The target here is a bacterial VOC domain-containing protein, a member of the vicinal oxygen chelate superfamily, and the sequence shown may be one domain of it. The binder is a nanobody, a single antibody domain of 125 residues that usually meets its target through three loops: CDR1, CDR2 and CDR3. The structures and the binding effects described below are all computed, not measured, and they could be wrong.

Target sequence: MNVQGFHHVAIQARDIERVTAFYRDLLGFPELARHPRPDGTLRSIWVGVPGGGFLAIEASSGEPEGRPFRHEHPGLLLLAFRIARSERDSVVSELTQAGVTLEHQTKWTVYVRDPEGNRVALSHHPED

Starting nanobody: QVQLVESGGGSVQAGGSLRLSCVASGDTFSINLMGWFRQAPGKEREGVAALNTRSGSTYYADSVKGRFTVSLDNAKNTVYLQMNSLKPEDTALYYCAALVGRSYLYLDPSIYDYWGQGTQVTVSA

The two are predicted to dock like this:
């Protein structure tokens, strides 16, 4: 078996335009595609992830469900994206100026949430 | 630096239309977002409509969806707000705003760096 890397990650969102704007317009991920349903409403939007693969943002008809972070609940914990160590301060400044709450920071990593409440990290680990 | 000048405000009866213009000057190629905001007497400034200058994507407050349209003329560095089916509750001072940085909070006035002086819109019952 010769796995070659991430093909994509999919997340669900009630408002796919708003969630897409976080990744596309704030994080700078290029929009790759829009996929309409037969009735013309959007089913999904795909955004490219630097380094390979893409994020698929899928429309959901389910009930909204915001949950606090709980490390005790097994499952997907976060999406972490790479940044350069030299960009740490500018990334923190850009997030703050954009109105994003920094929920937590470590020596290497900044933790935020997307508009659907998914945990997102920007990390330069292990660079000091 | 960026300067913004609004025009096109005025008085109109309910059901009427107005078109606001905002001309940007200075370092305009750096602008990523342009937005329209409004403030009625005694109220907080609120987002009305916004446009991402790179993608052309548009965003609207629920109270104006289907009635207002934001658009951009890149050749003139001008953003427009077409306001149709106007209601007395649309009466406010309308501001143009611009952001050079990045954000996804298009209708939040706190993220915008540059502001115009405003143009008054008055809608009579």
């Amino acid at each position: 078996m010769n796995v070659q890397g991430f093909h994509h990650v999919a997340i669900q969102a009630r408002d796919i335009e708003r969630v897409t704007a976080f990744y596309r317009d704030l994080l700078g991920f290029p929009e790759l595609a829009r996929h309409p349903r037969p009735d013309g409403t959007l089913r999904s939007i795909w955004v490219g992830v630097p380094g390979g693969g893409f994020l698929a943002i899928e429309a959901s008809s389910g009930e909204p469900e915001g949950r606090p972070f709980r490390h005790e609940h097994p499952g997907l914990l976060l999406l972490a994206f790479r940044i350069a160590r030299s960009e740490r301060d500018s990334v923190v400044s850009e997030l703050t100026q954009a109105g994003v709450t920094l929920e937590h920071q470590t020596k290497w990593t900044v933790y935020v949430r997307d508009p659907e409440g998914n945990r997102v990290a920007l990390s330069h680990h292990p660079e000091d | 630096q960026v300067q913004l000048v609004e025009s096109g405000g005025g008085s109109v009866q309910a059901g009427g239309s107005l078109r606001l213009s905002c001309v940007a000057s200075g370092d305009t190629f750096s602008i990523n977002l342009m937005g329209w905001f409004r403030q009625a007497p005694g109220k907080e400034r609120e987002g009305v409509a916004a446009l991402n200058t790179r993608s052309g994507s548009t965003y609207y407050a629920d109270s104006v969806k289907g009635r207002f349209t934001v658009s951009l003329d890149n050749a003139k560095n001008t953003v427009y707000l077409q306001m149709n089916s106007l209601k007395p509750e649309d009466t406010a001072l309308y501001y143009c705003a611009a952001l050079v940085g990045r954000s996804y909070l298009y209708l939040d006035p706190s993220i915008y760096d540059y502001w115009g002086q405003g143009t008054q819109v008055t809608v009579s019952a």

Residues are numbered sequentially along each chain as shown, not by an antibody scheme. The starting design has no trustworthy modelled placement on the target, so we cannot say which of its residues touch what. Three regions are worth locating before we begin: F29 lies in CDR1, N52 to Y59 fall in and around CDR2, and R102 to D113 lie in the long CDR3. Each mutant is compared with the baseline, meaning the best design so far.

The first mutant carries one substitution, F to D at position 29, in CDR1. Predicted binding to the target after this substitution: improved, tentatively. It becomes the baseline. The contacts don't explain the gain, because D29 has no lasting contact with the target and F29 had no reliable pose to compare. What does change is that the model now offers a pose we can read.

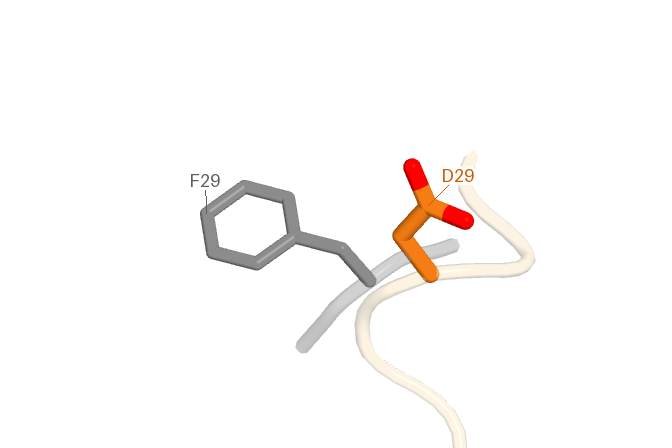
F to D at position 29, with the old side chain in gray and the new one in orange; target residues would be blue, but none is close enough to be drawn. Throughout, dashed lines are the polar contacts of just the one model drawn; the description keeps to bonds found in a majority of the models.

The second mutant combines N to G at position 52, Y to N at position 104 and L to F at position 105. The predicted verdict on the trio is greatly reduced binding, so the baseline stays. There, the binder's N52 only grazes the target's D25, L105 lies against G99, and Y104 nestles among A21, F22, L26 and P115. The mutant has no reliable pose. N is smaller and more polar than Y, so it probably fills that greasy patch poorly, but the three substitutions can't be separated.

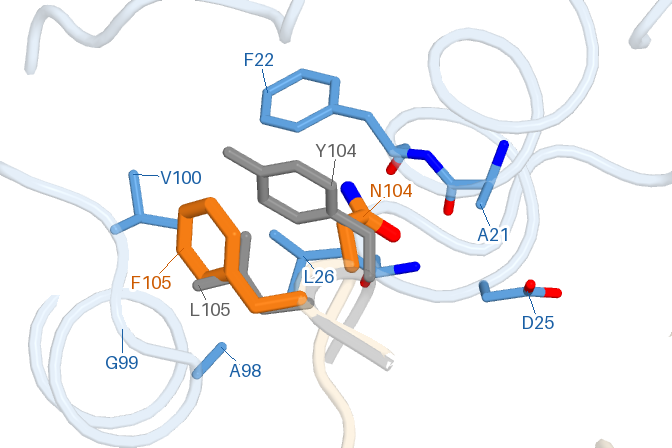
Y to N at position 104 and L to F at position 105, laid onto the earlier design's pose, near target residues A21, F22, L26 and G99.

The third mutant has S to D at position 57, in CDR2. This substitution is predicted to be unfavorable for binding, and it is not kept. In the baseline, S57 sits at the edge of contact with the target's R24. An acid beside a basic residue should be attractive, so the contacts don't explain the loss, and the mutant has no dependable pose to consult.

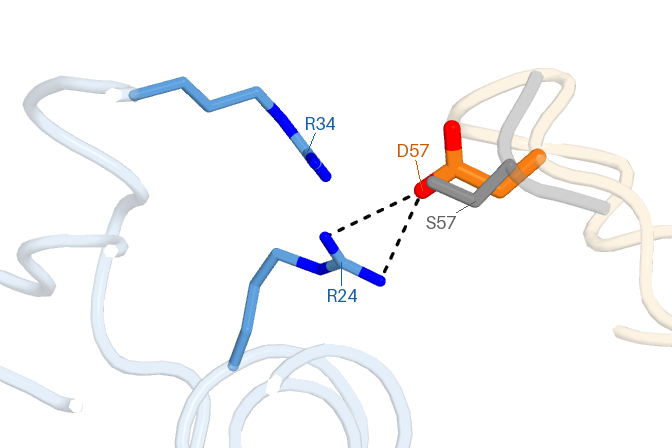
S to D at position 57, near target residues R24 and R34.

The fourth mutant has N to W at position 52, also in CDR2. The substitution leaves the nanobody a weaker predicted binder, and the baseline is unchanged. N52 is a small polar residue making slight contact with D25. W is far bulkier, and may simply not fit in so close a spot; its own position is not reliably modelled.

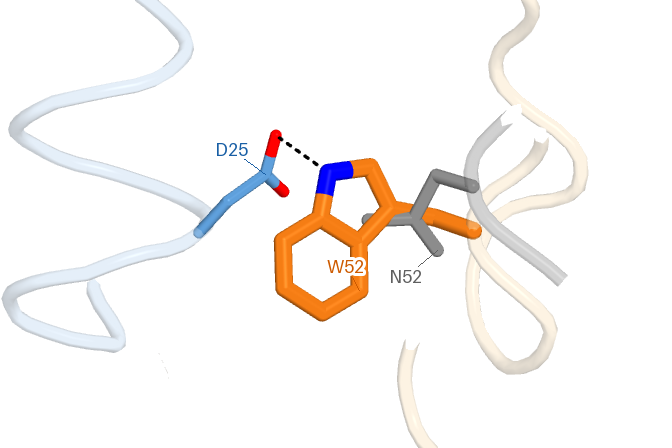
N to W at position 52, near target residue D25.

The fifth mutant changes CDR3 three times: Y to P at position 104, Y to W at position 106 and I to S at position 111. The predicted effect of the set on binding is strongly unfavorable, and none of it is carried forward. The baseline's Y104 holds the A21, F22, L26 and P115 patch, Y106 rests on A21 and D25 and hydrogen-bonds to D25, and I111 brushes A98. P has no aromatic ring to cover the patch as Y104 does, which may contribute, though the blame can't be divided.

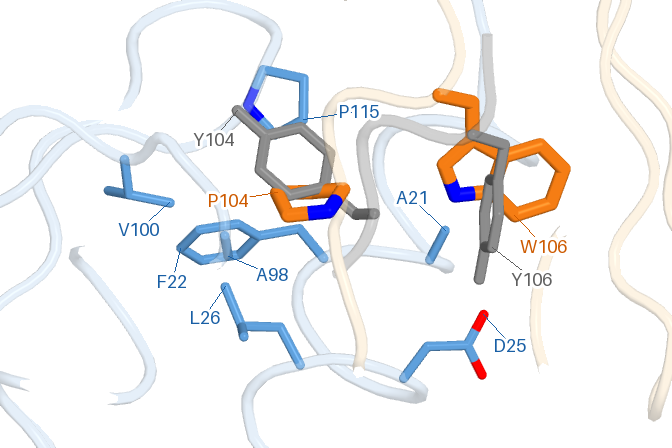
Y to P at position 104 and Y to W at position 106, near target residues A21, F22, D25, L26 and P115.

The sixth mutant has L to Y at position 105. Predicted binding to the target after this substitution: greatly reduced, tentatively. The baseline keeps L105, which lies against the target's G99. Y is larger, and perhaps there is no room for its ring where L fits. Since this substitution is made alone, the predicted loss belongs to it.

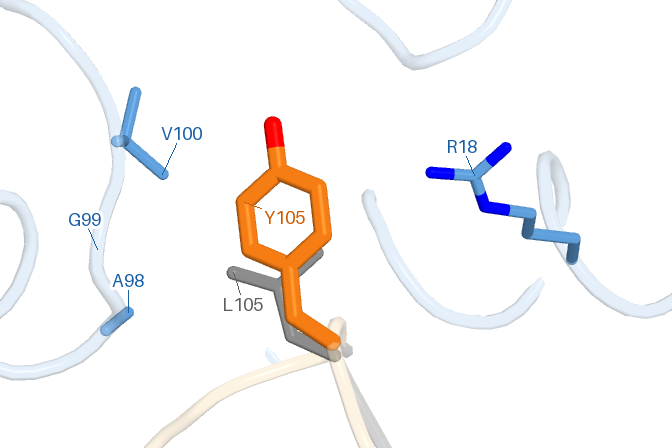
L to Y at position 105, near target residues R18, A98, G99 and V100.

The seventh mutant joins R to M at position 102, L to F at position 105 and I to V at position 111. The predicted verdict is greatly reduced binding, and the baseline stands. In it, the side chain of R102 hydrogen-bonds to the backbone of D25 and lies along L26, while L105 meets G99 and I111 lightly touches A98. M can't replace the hydrogen bond made by R, a likely part of the loss, but the other two substitutions may matter as well.

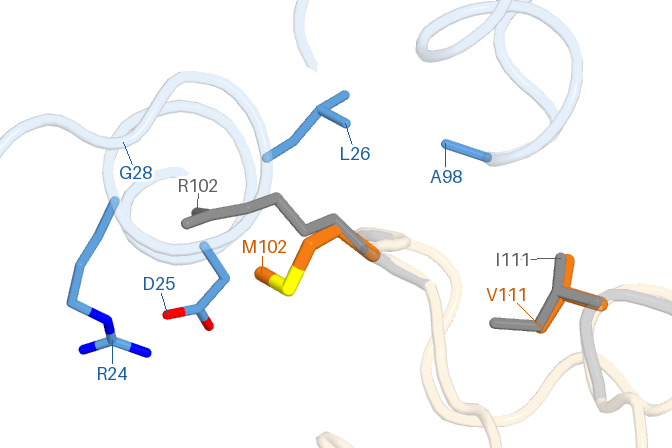
R to M at position 102 and I to V at position 111, laid onto the earlier design's pose, near target residues D25, L26 and A98.

The eighth mutant has S to Y at position 55, in CDR2. This substitution is predicted to be favorable for binding, and the mutant becomes the baseline. S55 has no lasting contact, whereas Y55 lies across the target's R24 and E31. Nearby, S57 gains a hydrogen bond to R34. There are costs: Y59 loses its packing on A21 and its hydrogen bond to D25, and R102 loses its hydrogen bond to the D25 backbone. The broad ring of Y55 probably more than repays them.

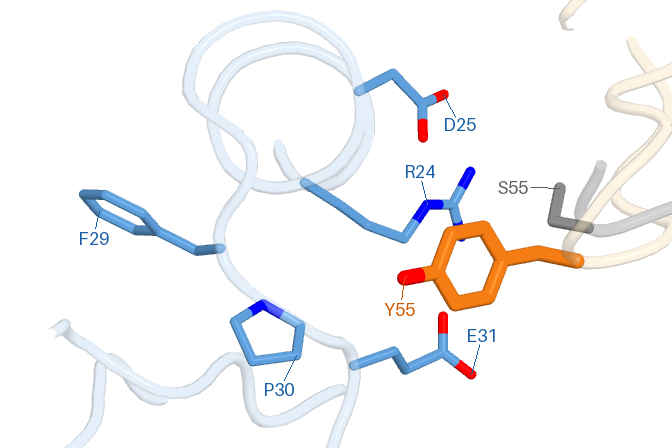
S to Y at position 55, near target residues R24, P30 and E31.

The ninth mutant has Y to T at position 106. It leaves the nanobody a much weaker predicted binder, so the baseline keeps Y106, which rests on A21 and hydrogen-bonds to D25. T is small and has no ring, so it probably can't span the same distance. No reliable pose exists to show where it goes.

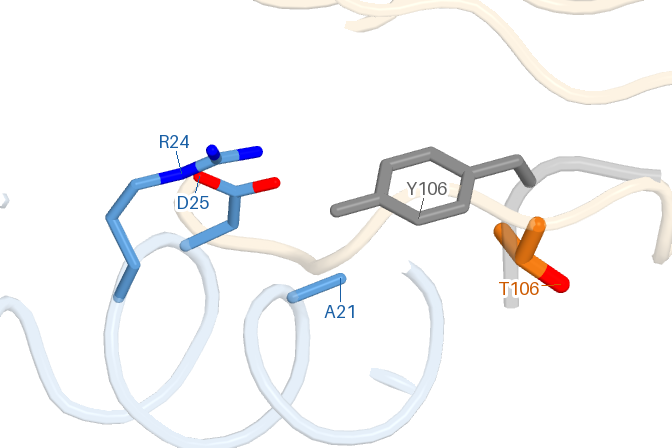
Y to T at position 106, laid onto the earlier design's pose, near target residues A21, R24 and D25.

The tenth mutant combines R to N at position 102, Y to W at position 104 and I to V at position 111. The predicted effect on binding is strongly unfavorable, and the baseline is retained. There, R102 lies against D25 and L26, Y104 fills the A21, F22, L26 and P115 patch, and I111 just reaches A98. W is aromatic too, but larger than Y, so the patch may be particular about size. That remains a guess, with three substitutions made at once.

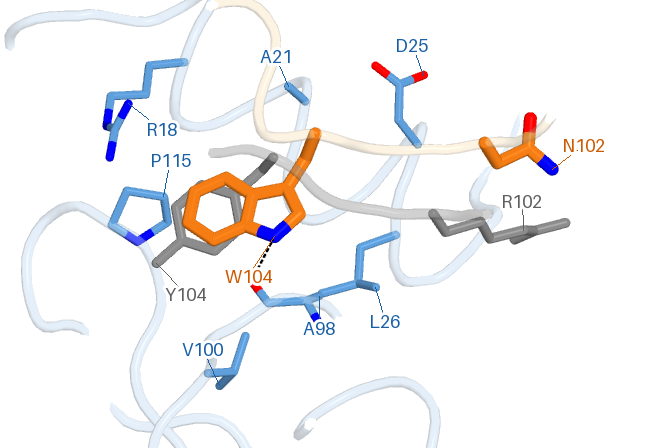
R to N at position 102 and Y to W at position 104, near target residues A21, D25, L26 and P115.

The eleventh mutant has Y to T at position 55, Y to R at position 106 and I to T at position 111. Predicted binding to the target after these substitutions: greatly reduced, tentatively. None is kept. The mutant gives up Y55 on R24 and E31, Y106 on A21 and D25, and the light touch of I111 on A98. Two aromatic rings disappear together, a plausible reason for the loss, but no single substitution can be blamed.

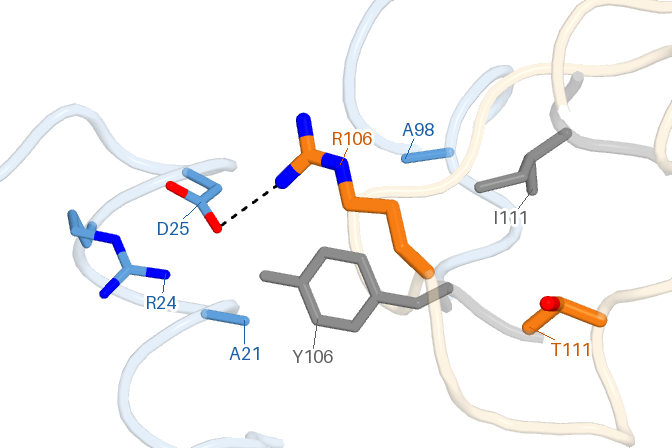
Y to R at position 106 and I to T at position 111, near target residues A21, R24, D25 and A98.

The twelfth mutant has Y to E at position 55. The predicted verdict on this lone substitution is greatly reduced binding, and Y55 stays in the baseline. E could in principle attract R24, but it has no ring to lay across R24 and E31, which is probably what counts here.

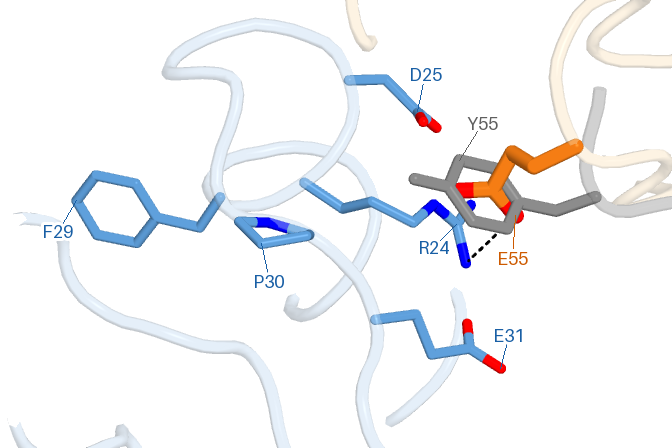
Y to E at position 55, near target residues R24, P30 and E31.

The thirteenth mutant combines S to D at position 57, S to G at position 103 and D to N at position 113. The set is predicted to be favorable for binding, and all three enter the baseline. S57 hydrogen-bonds to R24 and R34; D57 forms salt bridges with both, as opposite charges should. At position 103, the S side chain's hydrogen bond to the A98 backbone gives way to G's faint contact with D25 and L26. I111 now packs on A98, L105 leaves G99, and position 113 has no lasting contact before or after. S to D at position 57 looked unfavorable alone in an earlier baseline without Y55, so its value may depend on its surroundings, and the gain can't be credited to it alone.

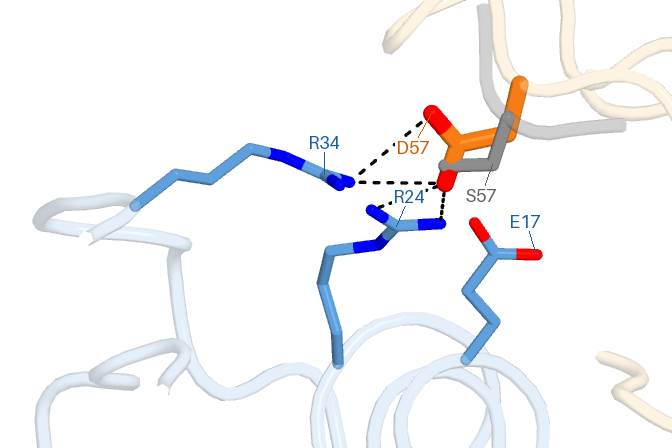
S to D at position 57, near target residues E17, R24 and R34.

The fourteenth mutant has L to D at position 105, Y to T at position 106 and D to N at position 108. It is a stronger predicted binder than the baseline and takes its place. L105 had only a slight contact with A98, while D105 forms a salt bridge with the target's R18, a natural pairing of opposite charges. Positions 106 and 108 have no lasting contact before or after. The same Y to T substitution was costly when Y106 held D25; here that contact is already gone, so there may be less to lose. The gain still belongs to the set.

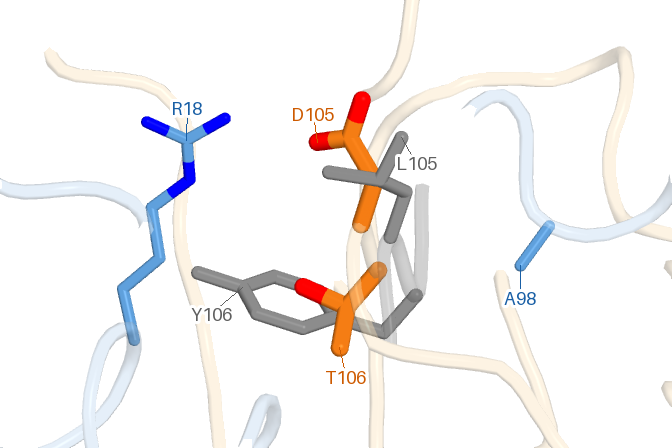
L to D at position 105 and Y to T at position 106, near target residues R18 and A98.

The fifteenth mutant has G to N at position 103, Y to H at position 104 and I to L at position 111. The predicted effect on binding is strongly unfavorable, and the baseline remains. In it, G103 faintly touches D25, L26 and A98, Y104 covers A21, F22, L26, V100 and P115, and I111 packs on A98. H is smaller and more polar than Y, so it may suit the greasy patch less well, though the trio can't be untangled.

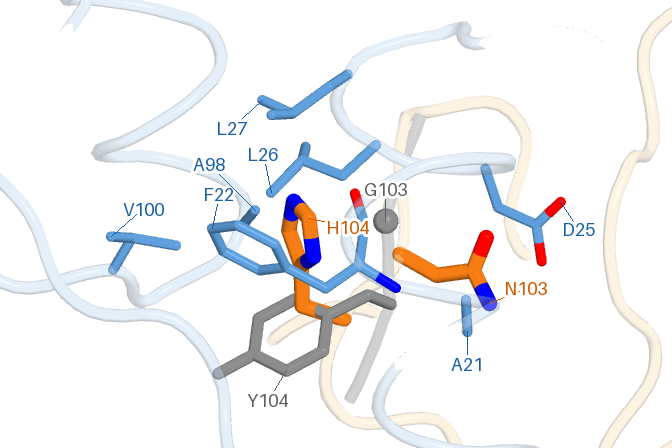
G to N at position 103 and Y to H at position 104, laid onto the earlier design's pose, near target residues A21, F22, L26 and V100.

The sixteenth mutant has D to Q at position 105. Predicted binding to the target after this substitution: reduced, tentatively. The baseline keeps D105. Q105 does find new partners, hydrogen-bonding to the backbone of A98 and G99, but it has no charge and gives up the salt bridge with R18. That charge pair is probably worth more here.

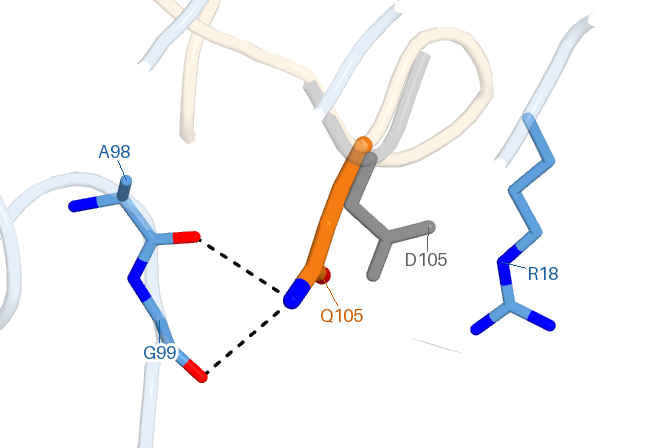
D to Q at position 105, near target residues R18, A98 and G99.

The best design overall is therefore the fourteenth mutant. It is predicted to bind far better than the starting design, and its modelled interface earns moderate confidence.

Final nanobody: QVQLVESGGGSVQAGGSLRLSCVASGDTDSINLMGWFRQAPGKEREGVAALNTRYGDTYYADSVKGRFTVSLDNAKNTVYLQMNSLKPEDTALYYCAALVGRGYDTLNPSIYNYWGQGTQVTVSA

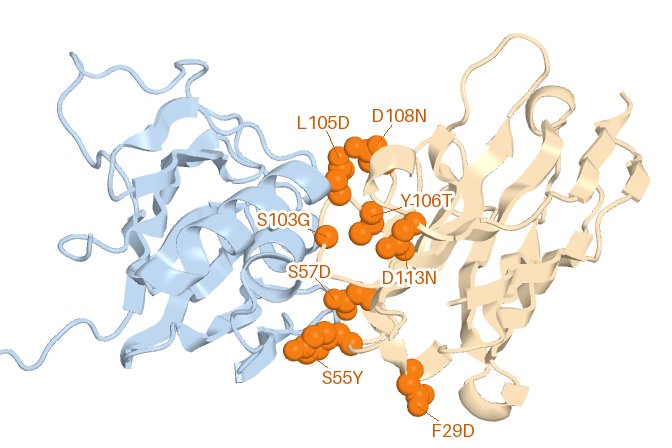
The whole final complex, with the target in pale blue, the binder in pale orange, and the side chains that differ from the start as orange spheres.

What does this target want from a binder? At the center, the predictions favor Y at position 104, set among A21, F22, L26, V100 and P115. N, P, W and H all accompany large predicted losses there, though always alongside other substitutions. I111 supports it on A98; S, V, T and L fare no better, again only in company. R102 lies on L26 and pairs with E94, so a long, basic side chain looks worth keeping, with the same caution about M and N.

Around that center, charge matters. The predictions favor an acid at position 105 to meet R18: Q is worse on its own, and Y in place of the earlier L is much worse. D57 faces R24 and R34, but it also sits near the like charge of E31, and it helps only in the later combination. Position 55 wants the aromatic ring of Y over R24 and E31, not S or E. At position 52, a small polar N, hydrogen-bonded to D25 in the final model, is favored over bulky W. Y59 adds packing on E17.

Two cautions remain. D at position 29 is favored for reasons the contacts don't reveal. And position 106 shows that a substitution's predicted effect depends on its baseline, so check what a residue is touching now before replacing it.